A minibinder against ATP phosphoribosyltransferase

The binder covers a largely helical surface on ATP phosphoribosyltransferase from Novimethylophilus kurashikiensis. This surface is rich in acidic and small polar side chains, with a few hydrophobic ones among them. The 84-residue minibinder meets it with beta strands and nearby loops.

Target sequence: MRKTIMRLLNMNDLGYLRRTKLKGHQCIGKGSFCSVFAEHENSSKVTKVTTDRLSYYMLTDGFWASVRESVGIAFPEVIEDHGGVGVSRGLDVYMVDVERLMPIATTENRRAVRRISKEYEVFLRKYPNKYRRMSDRLNFASIDFCQKKSEQEDEPYQEVFDALLDFVSNFGGALDLTPSNFMQRADGSLVWNDVVFDAKTYLQ

Starting binder sequence: ENPYRTLDRLQAKLISKETGEEVIINIIMYKWSPNSPIRFKVYFKSPSAKKFTKKKLNLKELEEFLKLYKGYEKLLEEIKSKIS

Structure prediction before any mutation:
């Protein structure tokens, strides 16, 4: 059971943002670490507000940008990086504008996401429990899974897994490959929207 | 189990000998497993390209790649010092 991560973002701690940059915006999504806002129902961008430093770095880190760009359009496009915007429940909060994506809507993408998510779930369940900290176990499992998938000849997403391998090896953290963390574009391209998290901070 | 290891990240701006243009070159030093030789993922953006290109190189191949750029010697010396 993975209900070990509390909701750590409290938008009431960010009243300034609610009165200024987010005034009139609608909350269109919530997660354990983030809230997502849209200016209106048809806006082409959304604003992510998050306590997850690694999710933020995956979008905005300059060195990682070269790795991210090498795999094409597999990750969300950043429109504007607002940086750190406050503190919520003792954690720094980051804000970034990204392209608006849609939920998985094609049979092909639904099948791919279910396969990826299930393969990771099975791999993680079987992964050795020889680590004192769960965050270390998840980090090493994430590294090993990405390594395995990046060299698997019949894996269509080898290059995405190679990029993720470098990210989790360099920054730490862990994969979060639940189906709800994948999205798509109108043209059907699959987007790995929110597939890493800061396990060390959240799962000590 | 033989975990993949990222050993270092290096960034440089070098001048292409072919085009005269400045190119950002990002290098990840890694081992595929603990007993593997050090390898390199090189990310660079050619002047005509819209996005970064990745190459996976051993040290000899990296040396040949870097020779395409003016001023590469300092970067290569730094890389070699980190290997030894």
């Amino acid at each position: 059971m993975r209900k070990t991560i509390m909701r750590l973002l409290n938008m009431n701690d960010l009243g300034y943002l609610r009165r200024t940059k987010l005034k009139g915006h609608q909350c269109i999504g919530k997660g354990s670490f983030c809230s997502v806002f849209a200016e209106h129902e048809n806006s082409s961008k959304v604003t992510k507000v998050t306590t997850d430093r690694l999710s933020y770095y995956m979008l905005t880190d300059g060195f990682w940008a070269s790795v991210r760009e090498s795999v094409g359009i597999a990750f969300p496009e950043v429109i504007e990086d607002h940086g750190g915007v406050g503190v919520s429940r003792g954690l720094d909060v980051y804000m970034v504008d990204v392209e608006r994506l849609m939920p998985i809507a094609t049979t092909e993408n639904r099948r791919a996401v279910r396969r990826i998510s299930k393969e990771y779930e099975v791999f993680l369940r079987k992964y050795p429990n020889k680590y004192r900290r769960m965050s270390d176990r998840l980090n090493f499992a994430s590294i090993d899974f990405c390594q395995k998938k990046s060299e698997q000849e019949d894996e269509p997403y080898q290059e995405v897994f190679d990029a993720l391998l470098d990210f989790v090896s360099n920054f730490g953290g862990a994969l979060d490959l639940t189906p709800s963390n994948f999205m798509q574009r109108a043209d059907g391209s699959l987007v790995w929207n929110d597939v890493v998290f800061d396990a060390k901070t959240y799962l000590q | 189990e033989n975990p993949y290891r990222t050993l270092d990240r290096l960034q440089a701006k070098l001048i292409s000998k072919e085009t005269g243009e400045e190119v950002i070159i990002n290098i990840i030093m890694y081992k595929w497993s603990p007993n593997s030789p050090i390898r390199f993922k090189v990310y660079f953006k050619s002047p005509s390209a819209k996005k970064f290109t990745k190459k996976k190189l051993n040290l000899k191949e990296l040396e040949e790649f870097l020779k395409l750029y003016k001023g590469y010697e300092k970067l290569l010396e730094e890389i070699k010092s980190k290997i030894s």

One stretch of the target presents F63, S66, V67, E69 and S70, another Q147 and E151, and another E159, D162, L165, D166, S169 and N170. All structures and binding outcomes here come from computation, not measurement. Each mutant is built on and compared with the working design, the best sequence so far, and every mutation is in the binder.

1. The mutant R9->K/K51->L changes a strand and a loop. R9, on the first strand, forms a salt bridge with target D61, lies against F63 and hydrogen-bonds to N170, while K51 only grazes target E69 and G72. The predicted outcome for engagement of the target is a large loss. K9 keeps only F63, L51 touches target S70, and binder Y43 loses its hydrogen bond to target D166. Lysine preserves the charge but apparently cannot reproduce arginine's contacts, although either mutation could be responsible.

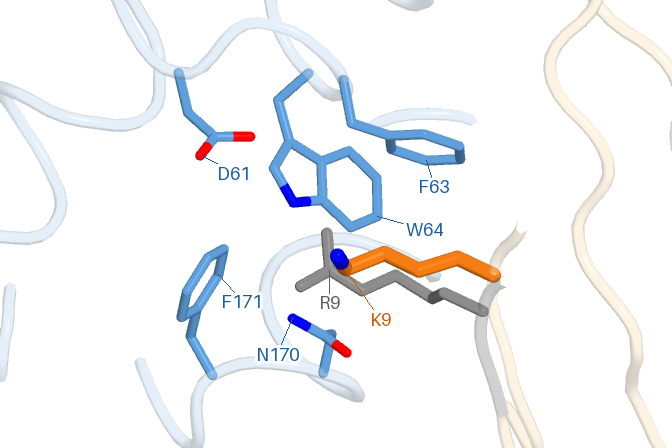
R9->K near target D61, F63 and N170, with the old side chain gray, the new one orange and target residues blue. In every panel, a dashed line is a polar contact in that particular model; the discussion ignores those that don't recur across predictions.

2. F52->W enlarges a loop aromatic that rests against target S66 and E69. In silico, it should leave affinity about the same. W52 keeps both contacts, reaches target S70 and hydrogen-bonds to E69, while binder Y43 loses its bond to target D166. There seems to be room for a larger ring but no net benefit, so F52 stays.

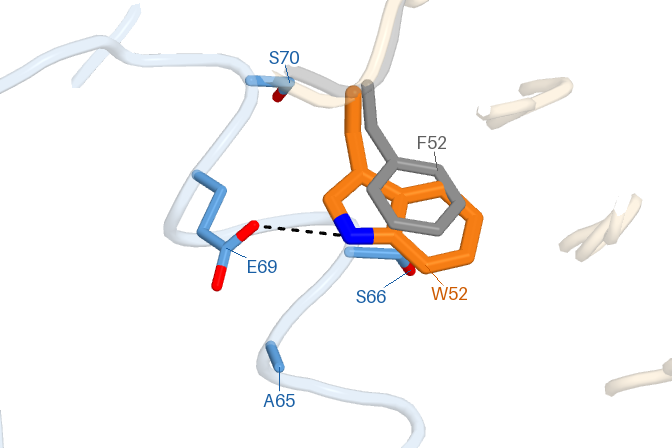
F52->W beside target S66, E69 and S70.

3. I28->R/Y43->F alters neighboring strands. I28, on the second, contacts target F63 and D166; Y43, on the third, covers target S66, V67 and S70 and hydrogen-bonds to D166. With these mutations introduced, predicted affinity falls sharply. The model cannot place the binder reliably, so there are no new contacts to interpret. A long, charged arginine may fit poorly where isoleucine meets F63, but removal of the tyrosine hydroxyl could also contribute.

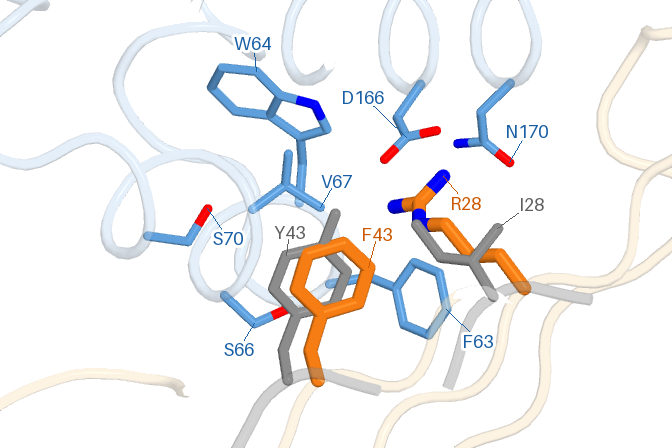
I28->R/Y43->F with target F63, S66, V67, S70 and D166.

4. In Q11->S/K41->E, the first-strand glutamine only brushes target F63, whereas the third-strand lysine forms salt bridges with target D162 and D166. The thing to know about this mutant is that it is predicted to weaken the interaction greatly. The binder adopts a different pose, with S11 hydrogen-bonded to target N170 and E41 against target F140. Repulsion between the new glutamate and the aspartates is a likely cause, though the charge reversal is not tested alone.

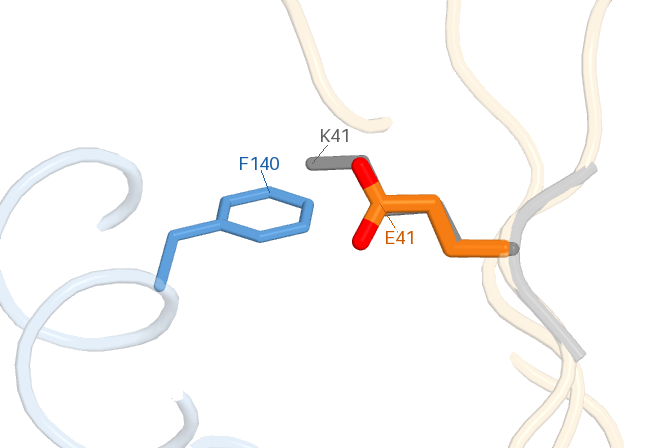
K41->E near target F140, with the old binder laid onto the new pose.

5. D8->A removes a negative charge from a first-strand position that has no stable contact with the target. Its predicted effect on binding: a probable wash. A8 makes no lasting contact either, which presumably explains the indifference. The starting sequence remains the working design.

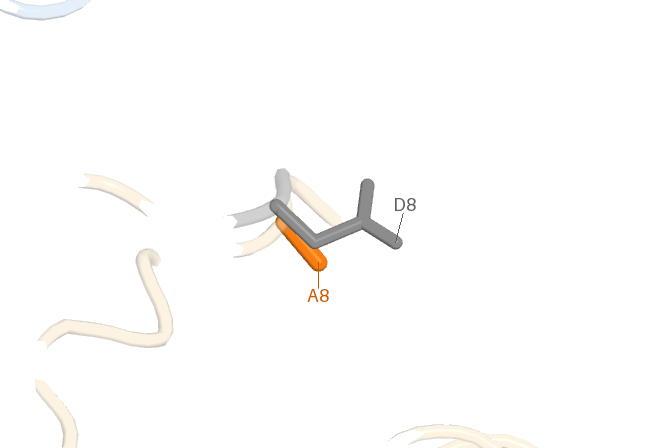
D8->A, with no target residue close enough to be drawn.

6. N26->L/K51->Q replaces a second-strand asparagine that touches target F63 and hydrogen-bonds to S66, along with the loop lysine that skims target E69 and G72. Looking at this mutant, the computed binding verdict is strongly unfavorable. L26 still touches F63 and S66 but cannot make the hydrogen bond, Q51 lies against E69, and binder Y43 loses contact with S66. The serine may need a polar partner, although losing a positive charge near E69 could matter too.

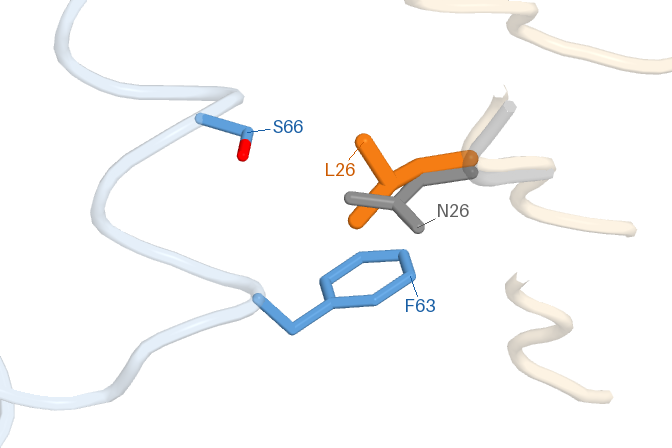
N26->L beside target F63 and S66.

7. P3->R changes a loop proline near the binder's N terminus, in marginal contact with target D144 and Q147. The predicted outcome for engagement of the target is an improvement. R3 is just as marginal, so the contacts do not explain the gain. A positive charge near an acidic surface, or a more flexible backbone, might help. This mutant becomes the working design.

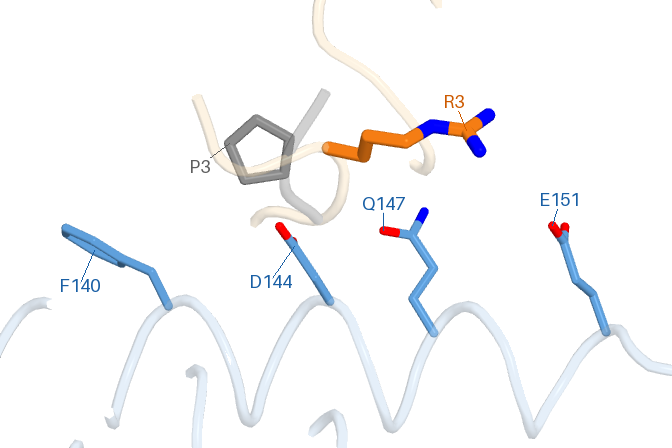
P3->R near target F140, D144, Q147 and E151.

8. N2->R/N26->F replaces a loop residue resting on target F140 and the asparagine bonded to target S66. In silico, the pair should lower affinity. R2 forms a salt bridge with target E151, and binder R3 gains one with target D144. However, F26 touches F63 and S66 without the hydrogen bond, and binder W32 loses its bond to E151 and its contact with target L165. As with leucine, a nonpolar residue at position 26 accompanies a loss, again with a second mutation clouding the cause.

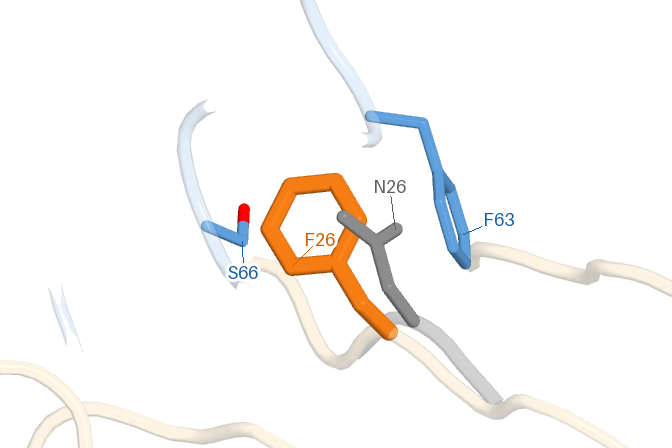
N26->F beside target F63 and S66.

9. Y4->W/K50->H changes two loop residues. Y4 lies against target Q147, L165 and S169, with hydrogen bonds to D166 and, through the backbone, to Q147; K50 only grazes target E69. With these mutations introduced, modelled affinity drops steeply. W4 reaches target I143 and bonds to S169 but gives up the bond to D166, while H50 remains peripheral. Tyrosine's hydroxyl may suit the aspartate better than the bulkier indole does, though the histidine's share is unknown.

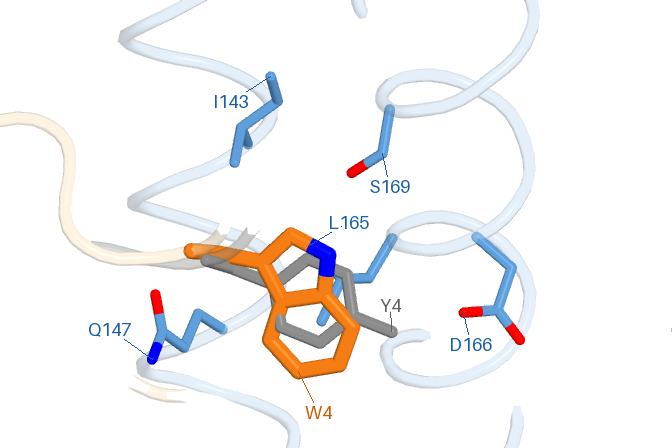
Y4->W among target I143, Q147, L165, D166 and S169.

10. W32->F shrinks a loop tryptophan that contacts target Q147, E151 and L165, with a hydrogen bond to E151 and a backbone one to Q147. The thing to know about this mutation is that it is expected to weaken the interaction severely. F32 hardly reaches Q147 and E151, and the backbone bonds from binder positions 4 and 32 to Q147 both disappear. The larger ring probably seats this loop against the target in a way phenylalanine cannot.

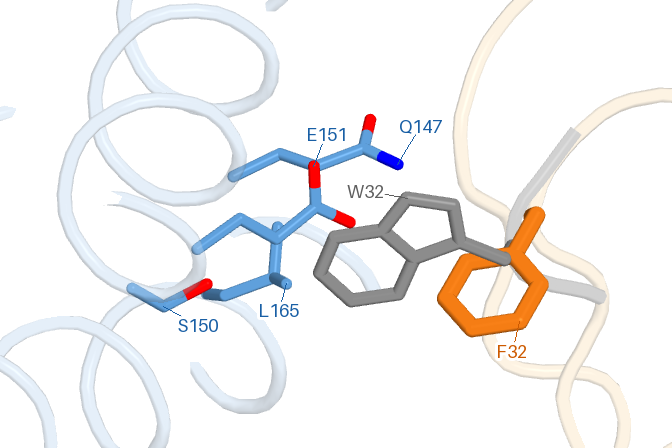
W32->F near target Q147, E151 and L165.

11. R9->P/W32->N replaces the same tryptophan together with R9, which in the working design lies against target F63 and N170. Its predicted effect on binding: a probable impairment. P9 retains only F63, and N32 retains only the backbone bond to target Q147. That surviving bond may be why the loss is milder than with F32, but the proline complicates the comparison. The working design keeps R9 and W32.

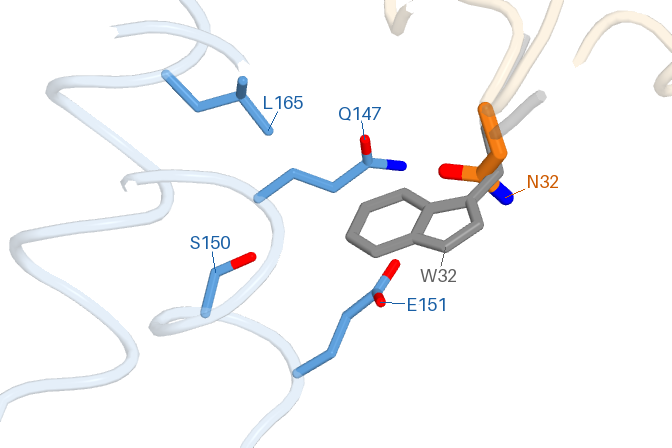
W32->N near target Q147, E151 and L165.

12. T6->V/R9->L makes the first strand more hydrophobic. In the working design, T6 only skims target D166, S169 and N170, and R9 contacts F63 and N170. Looking at this mutant, the predicted binding verdict is favorable. V6 settles against D166 and S169, and L9 keeps both of arginine's partners. Closer nonpolar packing may outweigh the loss of hydrogen bonds from binder Y4 to target Q147 and from binder W32 to target E151. Neither mutation can be credited alone, and both join R3 in the working design.

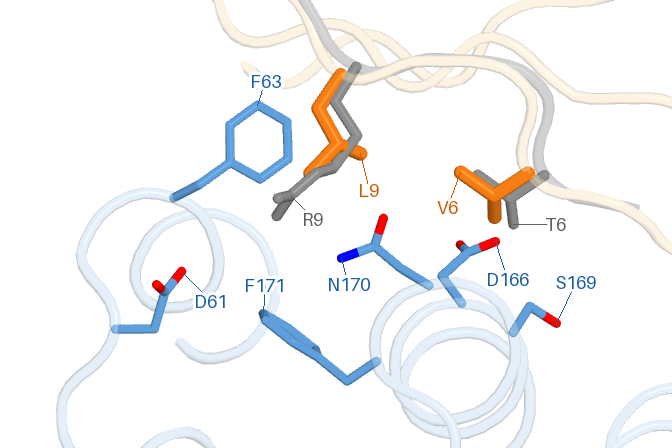
T6->V/R9->L against target F63, D166, S169 and N170.

13. I28->Y puts a large aromatic in place of the isoleucine touching target F63 and D166. The predicted outcome for engagement of the target is a large loss. Y28 hydrogen-bonds to target S66 and the backbone of F63 and touches V67, but binder L9 loses target N170 and binder N26 loses F63. The ring seems to crowd its neighbors off their partners, a size problem that would also fit the arginine result.

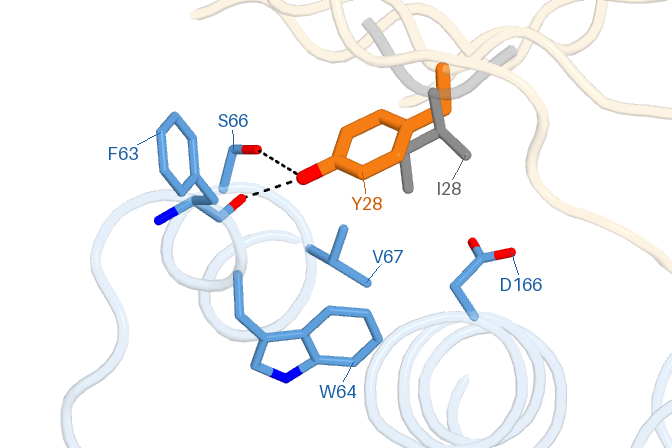
I28->Y among target F63, S66, V67 and D166.

14. L9->P replaces the strand leucine lying against target F63 and N170. In silico, it should lower affinity. P9 keeps F63 but misses N170, and binder N26 no longer rests against target S66. Proline is short and lacks the backbone NH used in strand pairing. Both lysine and proline lose N170 here, which suggests that spanning the two target residues matters more than charge. L9 stays.

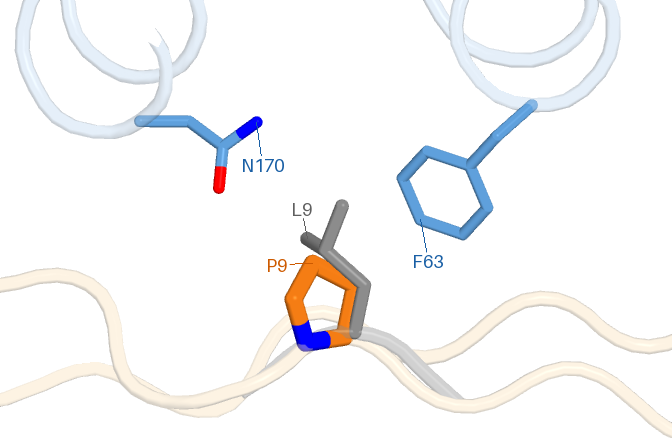
L9->P beside target F63 and N170.

15. Y4->H shortens the loop residue that covers target Q147, L165, D166 and S169 and hydrogen-bonds to D166. With this mutation introduced, predicted affinity falls. H4 keeps that bond and adds one to S169, but no longer reaches Q147. Tryptophan kept Q147 and lost the D166 bond, so tyrosine's advantage may be that it manages both. Y4 stays.

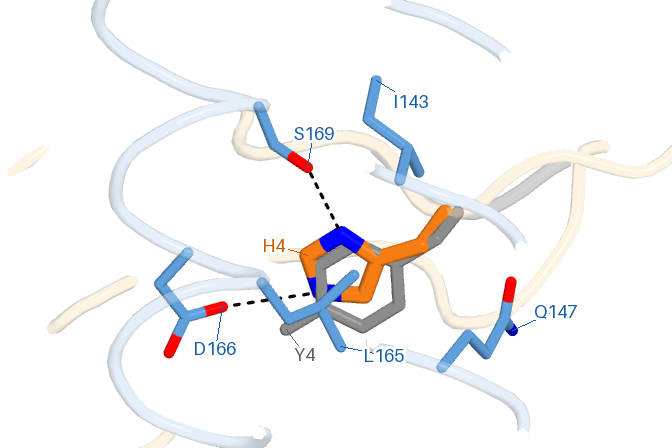
Y4->H among target I143, Q147, L165, D166 and S169.

The best design overall is mutant 12, carrying P3->R/T6->V/R9->L. It is predicted to bind better than the start, and its interface is modelled with confidence.

Final binder sequence: ENRYRVLDLLQAKLISKETGEEVIINIIMYKWSPNSPIRFKVYFKSPSAKKFTKKKLNLKELEEFLKLYKGYEKLLEEIKSKIS

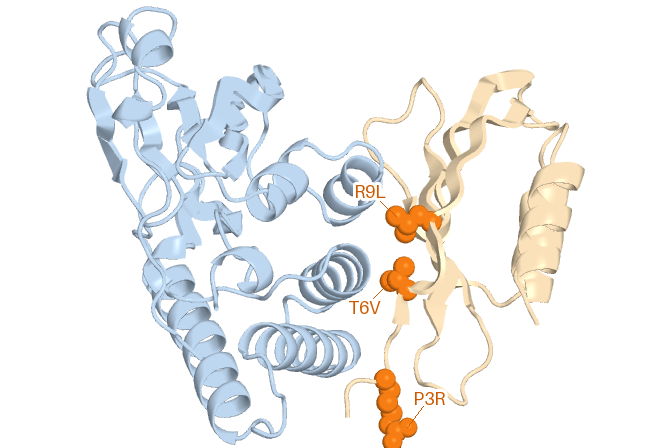
The final complex, with the target pale blue, the binder pale orange and side chains that differ from the start as orange spheres.

The predictions favor modestly sized hydrophobic side chains along the binder's strands: V6 against target D166 and S169, L9 spanning F63 and N170, and I28 between F63 and D166. In the binder's loops, they favor tyrosine at 4, reaching target Q147 and D166, and tryptophan at 32, against Q147 and E151. Binder Y43 covers target S66, V67 and S70, and position 52 accepts either phenylalanine or tryptophan.

Among the binder's polar positions, the predictions lean toward N26 as a hydrogen-bond partner for target S66 and K41 facing D162 and D166, though both inferences rest on double mutants. Binder K54 and K56 also form salt bridges with this acidic patch but are untested, and arginine is preferred to proline at 3. The changes to avoid, on these predictions, are bulk at 28, proline at 9, smaller residues at 4 or 32, and probably a negative charge at 41. New hydrogen bonds or salt bridges are not enough when they come at the cost of the existing fit.